# Design review of an antibody Fv against sulfur carrier protein ThiS

Target, ThiS from Pseudomonadota: MKIILNGVEKPLKAQTPITALLESEGFADKLVAVAVNGAFVPKSQHASALLKDGDQIEIVAPMQGG

Starting Fv, numbered sequentially along each chain: VH: QVQLQESGPGLVKPSETLSLTCTVSGGSISSGGYLWGWIRQPPGKGLEWIGSILTRRITFYNPSLKSRVTISVDTSKNQFSLKMNSMTAADTAVYYCARLRVRDSESPDPLLPAEFDYWGQGTLVTVSS VL: QSALTQPPSVSGAPGQRVAISCTGSSADPDVEYVIHWYQQLPRTAPKLLIYGNDKRPSGVPDRFSGSQSGTSASLVITGLQPEDEADYFCQSSDVLEGVSVFGTGTKVTVL

Every structure and effect reported here came from computational prediction, not from measurement.

## CDR-H2 and CDR-H3 on the nonpolar surface

The first mutant, VH F60L, was predicted to improve binding. In CDR-H2, the phenylalanine had rested against ThiS F40. Leucine kept that contact, and VH T55 gained one with ThiS V60. The smaller nonpolar side chain may have let the loop settle more closely. This mutant became the incumbent, the design on which further mutations were made and against which they were judged.

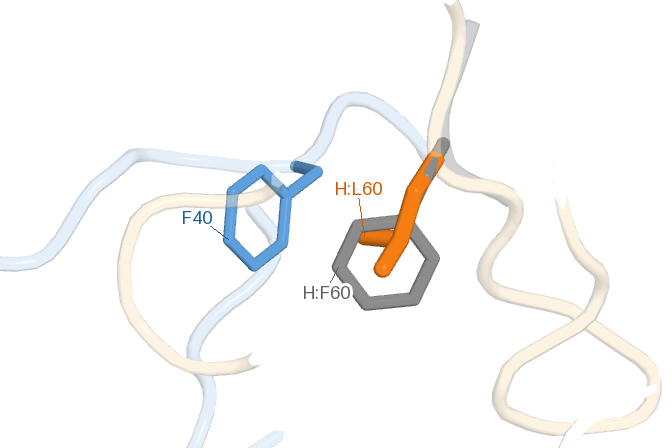
VH F60L beside ThiS F40, with the old side chain in gray, the new one in orange and target residues in blue. These views use one predicted model apiece and draw its polar contacts as dashes; the discussion ignores those that don't recur across predictions.

VH V102I with VH D104L came out ahead in the prediction. In CDR-H3, isoleucine lay against ThiS P62 and M63 as valine had. The aspartate had leaned on ThiS M63, whereas leucine only grazed L31 and M63, and VH P110 and L112 both gained contact with ThiS L31. A more hydrophobic loop plausibly suited this nonpolar patch, although neither mutation could be credited alone. Both were carried forward.

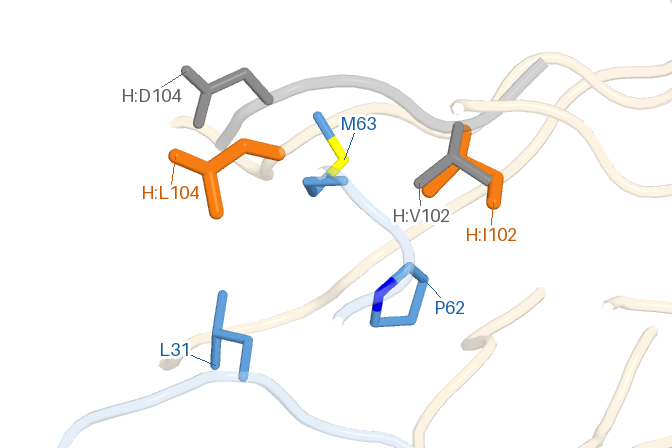
VH V102I and VH D104L with ThiS L31, P62 and M63.

## CDR-H1 at the target's tail and CDR-L3 near ThiS K43

VH G32Y with VH R103Y gave a large predicted loss. VH G32 in CDR-H1 had brushed the ThiS tail at Q64, G65 and G66, and VH R103 had just reached ThiS M63. The mutant could not be placed reliably on the target, so its contacts offered no explanation.

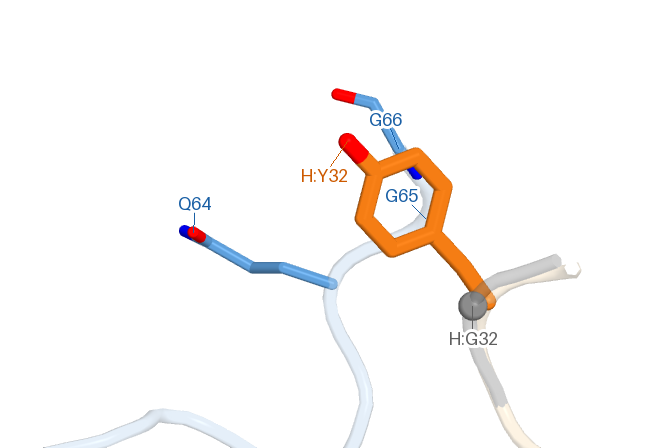
VH G32Y laid onto the earlier design's pose, with ThiS Q64, G65 and G66.

The pair VH T59E and VL L96I came out far behind in the prediction. VL L96 in CDR-L3 had nestled against ThiS L31, V32 and K43, with a hydrogen bond between its backbone and that of K43. Isoleucine instead met ThiS F40, V41 and P42 in a different pose, while VH E59 lost threonine's light touch on F40. Isoleucine branches next to the backbone and may have fitted the original site poorly, but the new charge could also have contributed.

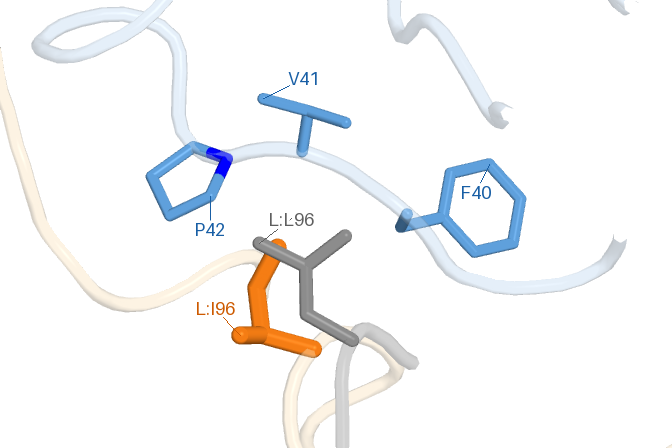
VL L96I with ThiS F40, V41 and P42, the old binder laid onto the new pose.

VH S30T left predicted binding essentially unchanged. Neither serine nor threonine made a lasting contact from this CDR-H1 position, so the extra methyl group apparently had nothing to engage. The incumbent stayed.

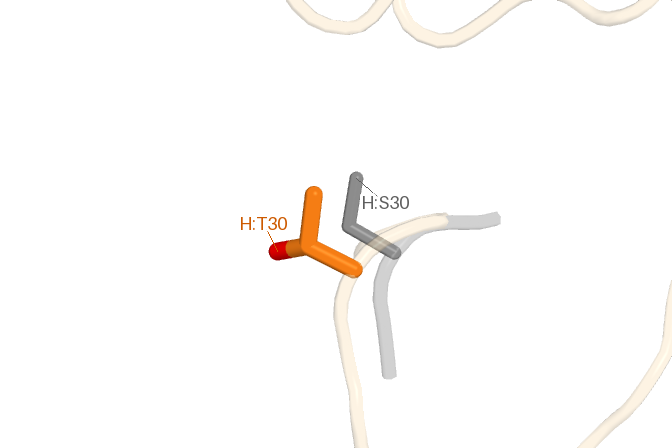
VH S30T, with no ThiS residue close enough to be drawn.

## The ThiS E58 salt bridge and the patch around ThiS L31

Combining VH R57I with the reversion VH I102V was predicted to impair binding severely. VH R57 had lain against ThiS E58 and formed a salt bridge with it. Isoleucine, which has no charge to offer, only skimmed ThiS Q56 and E58. VH V102 did not hold on to ThiS P62 and M63, and VH L112 lost ThiS L31, although VH I58 gained ThiS F40. Since valine had made those contacts in an earlier design, the missing salt bridge seemed the likelier main cause.

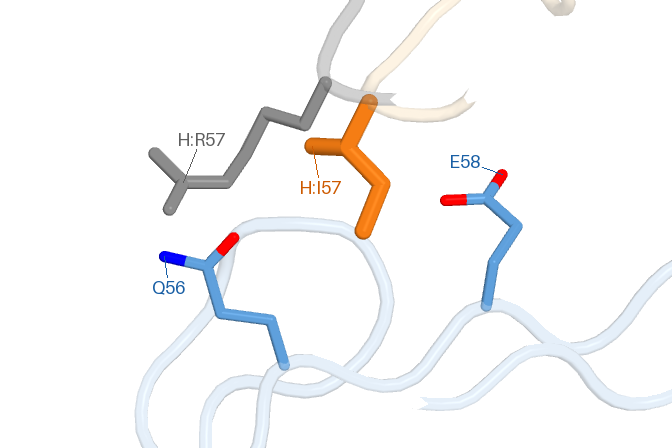
VH R57I with ThiS Q56 and E58, the old binder laid onto the new pose.

VH L112P together with VL L96H brought a large predicted loss. The two leucines had shared ThiS L31, with VH L112 also covering P62 and M63 from CDR-H3. No dependable pose emerged for the mutant. Proline restricts the backbone and histidine is more polar than leucine, so either could have disturbed this hydrophobic cluster.

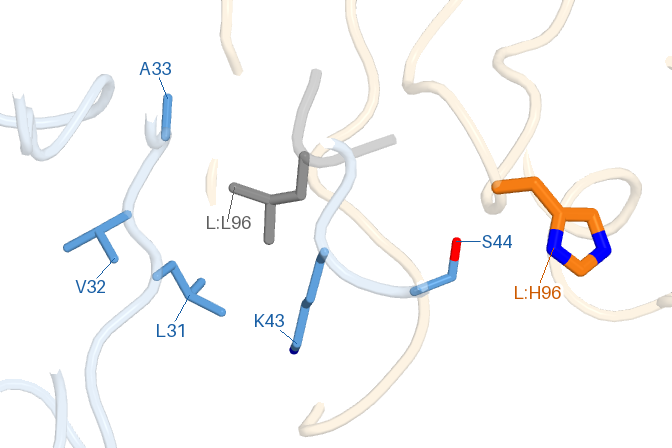
VL L96H laid onto the earlier design's pose, with ThiS L31, V32, A33, K43 and S44.

With VH T55I and VL L96I, the design fell far behind the incumbent in the prediction. The pose changed, VH I55 lacked threonine's contact with ThiS V60, and VL I96 again sat on ThiS F40, V41 and P42. The same relocation with two different accompanying mutations pointed to VL L96I, suggesting that shape mattered here as well as hydrophobicity.

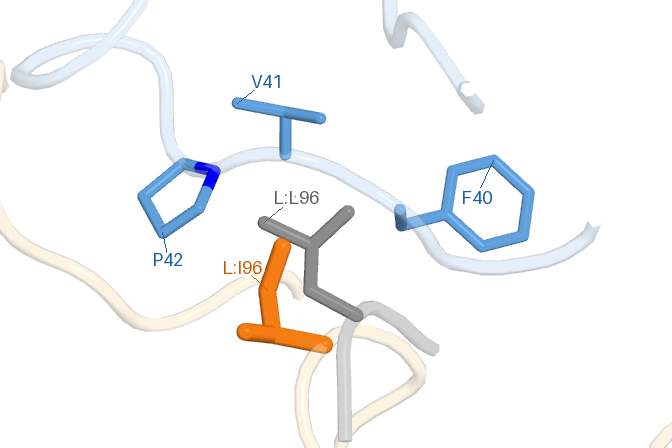
VL L96I beside ThiS F40, V41 and P42, with the old binder superimposed on the new pose.

VH G33R plus VH L112I was predicted to impair binding greatly. VH G33 had lightly touched ThiS P62, and arginine did little more, grazing A61 and P62 in an altered pose. VH I112 kept none of leucine's contacts with ThiS L31, P62 and M63. Either the added bulk in CDR-H1 or the changed branching in CDR-H3 might have displaced the target.

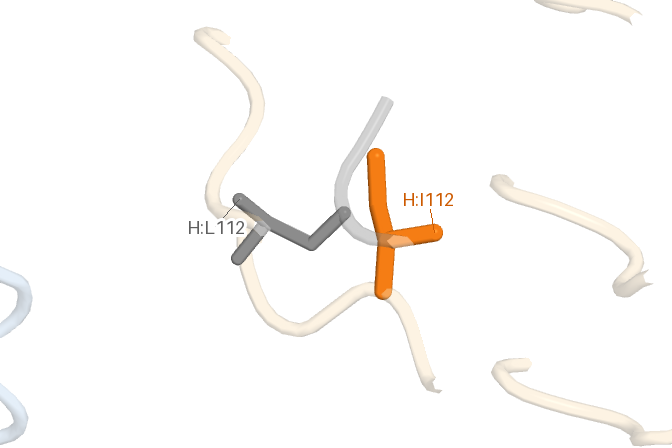
VH L112I with the old binder laid onto the new pose and no ThiS residue close enough to be drawn.

## CDR-L3 near ThiS S44 and the VH loop edges

For VH T55F with VL E97N, the predicted loss was large. VL E97 had rested on ThiS S44 and hydrogen-bonded to both its side chain and its backbone, while VH T55 had met ThiS V60. The Fv docked differently, and neither new residue kept a stable contact. Asparagine, shorter and uncharged, may have been unable to reproduce glutamate's bonds, though the bulky phenylalanine was also a possible cause.

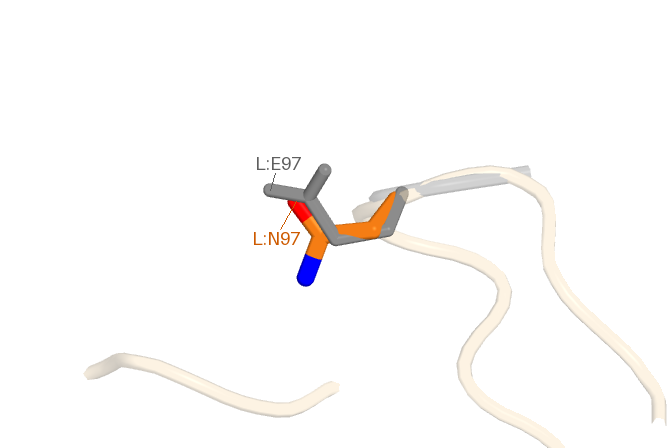
VL E97N with the old binder superimposed on the new pose and no ThiS residue within drawing range.

The mutant carrying VH G33A and VL L96F came out far behind in the prediction. Its placement was too uncertain to show what became of glycine's faint contact with ThiS P62 or leucine's hold on ThiS L31, V32 and K43. Both mutations added bulk, so crowding was conceivable.

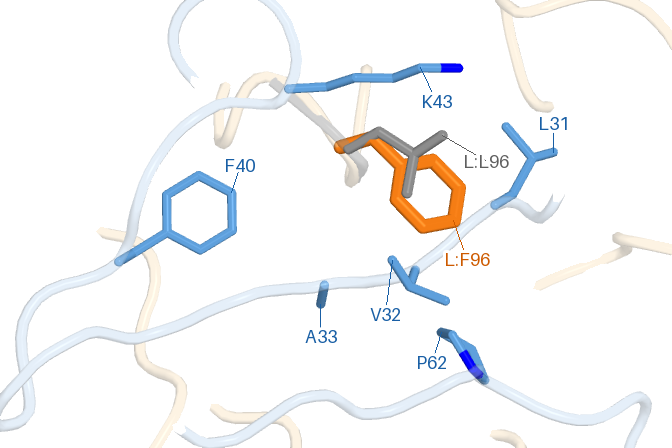
VL L96F with ThiS L31, V32, A33, F40, K43 and P62.

VH G32K with VH T59P was predicted to impair binding, though less drastically. Lysine settled against ThiS Q64, where glycine had only brushed the tail. Proline grazed ThiS G38 and F40, much as threonine had grazed F40. VH I58 gained ThiS F40, VH R101 hydrogen-bonded to the backbone of ThiS G66, and VL E97 reached ThiS K43, but VH L112 lost ThiS L31. That loss may have outweighed the additions, although the contacts did not settle the matter.

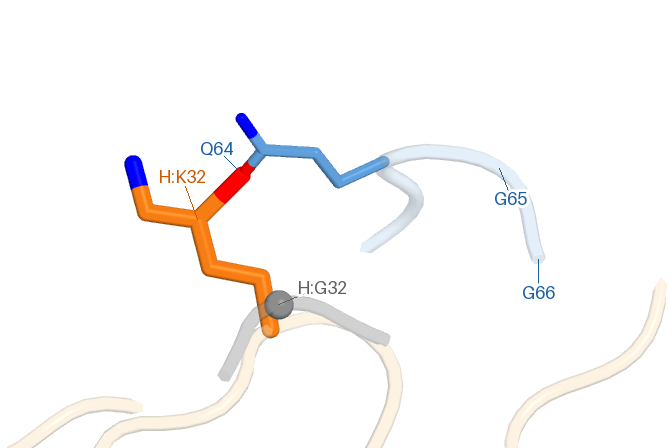
VH G32K with ThiS Q64, G65 and G66.

VH R56G with VH L111Y produced a predicted gain. Neither position contacted the target consistently before or after, so the effect was probably indirect. New contacts joined VH R57 to ThiS V60, VH I58 to ThiS F40 and VL L96 to ThiS A33. Those of VH T55 with ThiS V60, VH I58 with ThiS E58 and VH P110 with ThiS L31 disappeared. Glycine may have relaxed CDR-H2, or tyrosine may have adjusted CDR-H3. Both mutations entered the incumbent.

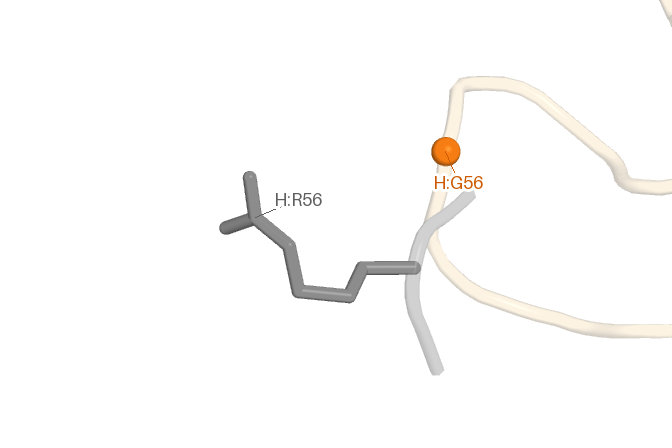
VH R56G, with no ThiS residue near enough to be shown.

## CDR-L3 against ThiS L31 to A33

VH L112M with VL L96W was predicted to impair binding sharply. Methionine kept ThiS L31 and P62 but lost M63. Tryptophan retained ThiS L31 and K43, including the backbone bond, and hydrogen-bonded to the V32 backbone, but gave up packing against V32 and A33. Elsewhere, VH R57 no longer packed against ThiS E58, nor VH I102 against ThiS P62. A new backbone bond from VH S30 to ThiS G66, and contacts of VH T55 with ThiS V60 and VH I58 with ThiS V34, apparently did not compensate.

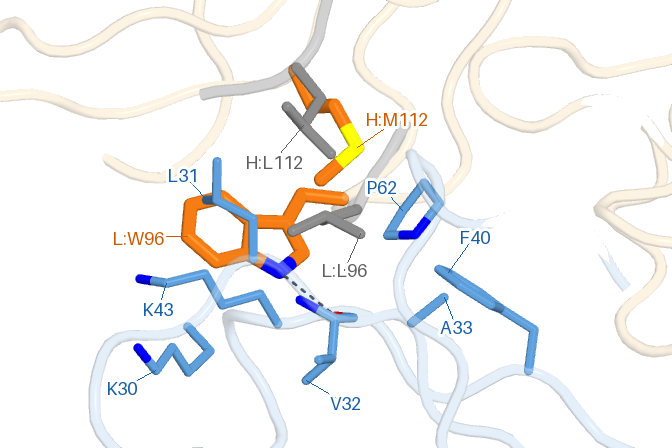
VL L96W and VH L112M with ThiS K30, L31, V32, A33, F40, K43 and P62.

VH S31T with VL L96F ended far behind the incumbent in the prediction. Threonine just reached ThiS G65, where serine had made no stable contact. Phenylalanine kept leucine's contacts except for ThiS A33, but VH L112 lost ThiS L31 and M63, and VH R57 stopped packing against ThiS E58. VH S30 gained a backbone bond to ThiS G66, VH T55 a contact with ThiS V60, and VH R57 a hydrogen bond to ThiS N6. The ring may have fitted only at the expense of the surrounding packing.

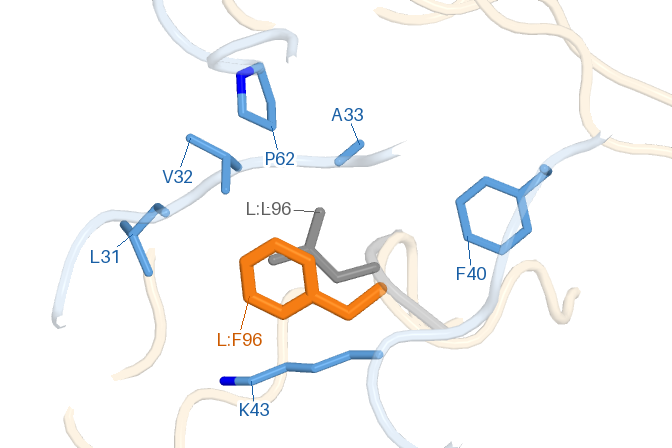
VL L96F among ThiS L31, V32, A33, F40, K43 and P62.

## The whole interface

The best design carried VH R56G, F60L, V102I, D104L and L111Y, with VL unchanged, and came out far ahead of the start in the prediction. Its interface was modelled with confidence.

Final Fv: VH: QVQLQESGPGLVKPSETLSLTCTVSGGSISSGGYLWGWIRQPPGKGLEWIGSILTGRITLYNPSLKSRVTISVDTSKNQFSLKMNSMTAADTAVYYCARLRIRLSESPDPYLPAEFDYWGQGTLVTVSS VL: QSALTQPPSVSGAPGQRVAISCTGSSADPDVEYVIHWYQQLPRTAPKLLIYGNDKRPSGVPDRFSGSQSGTSASLVITGLQPEDEADYFCQSSDVLEGVSVFGTGTKVTVL

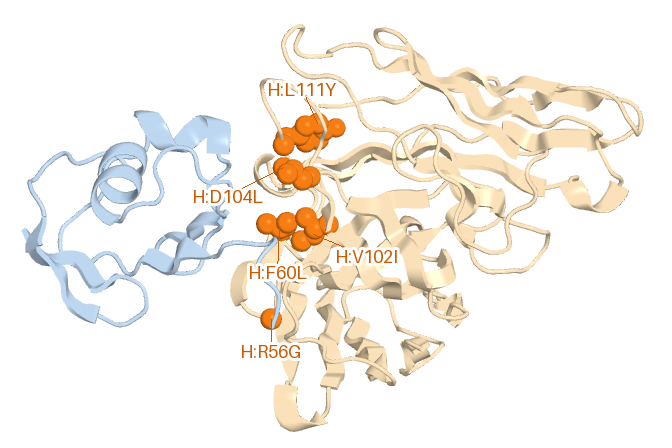
The final complex, with ThiS in pale blue, the Fv in pale orange and side chains that differ from the start as orange spheres.

The predictions favored a largely aliphatic interface. VH I58 covered ThiS A33, A35, F40 and V60, and at VH 60 leucine was preferred to phenylalanine against F40, the only gain traced to a single mutation. VH I102 and L112 covered ThiS P62 and M63, with L112 also reaching L31. ThiS P62 also met VH L54 and formed a backbone bond with VH G33. VL L96 fitted against ThiS L31, V32, A33 and K43. The favored polar partners were arginine at VH 57 for ThiS E58 and glutamate at VL 97 for ThiS S44.

The predictions argued most consistently against replacing VL L96 or VH L112, even with isoleucine. They also disfavored mutants that removed either polar partner, enlarged VH G32 or G33, or replaced VH T55 or T59. All of these warnings came from paired mutations, so individual blame remained an inference. Extra contacts with the ThiS tail did not offset disrupted central packing, and the predicted gains came from CDR-H2 and CDR-H3 mutations that left both leucines and both polar partners in place.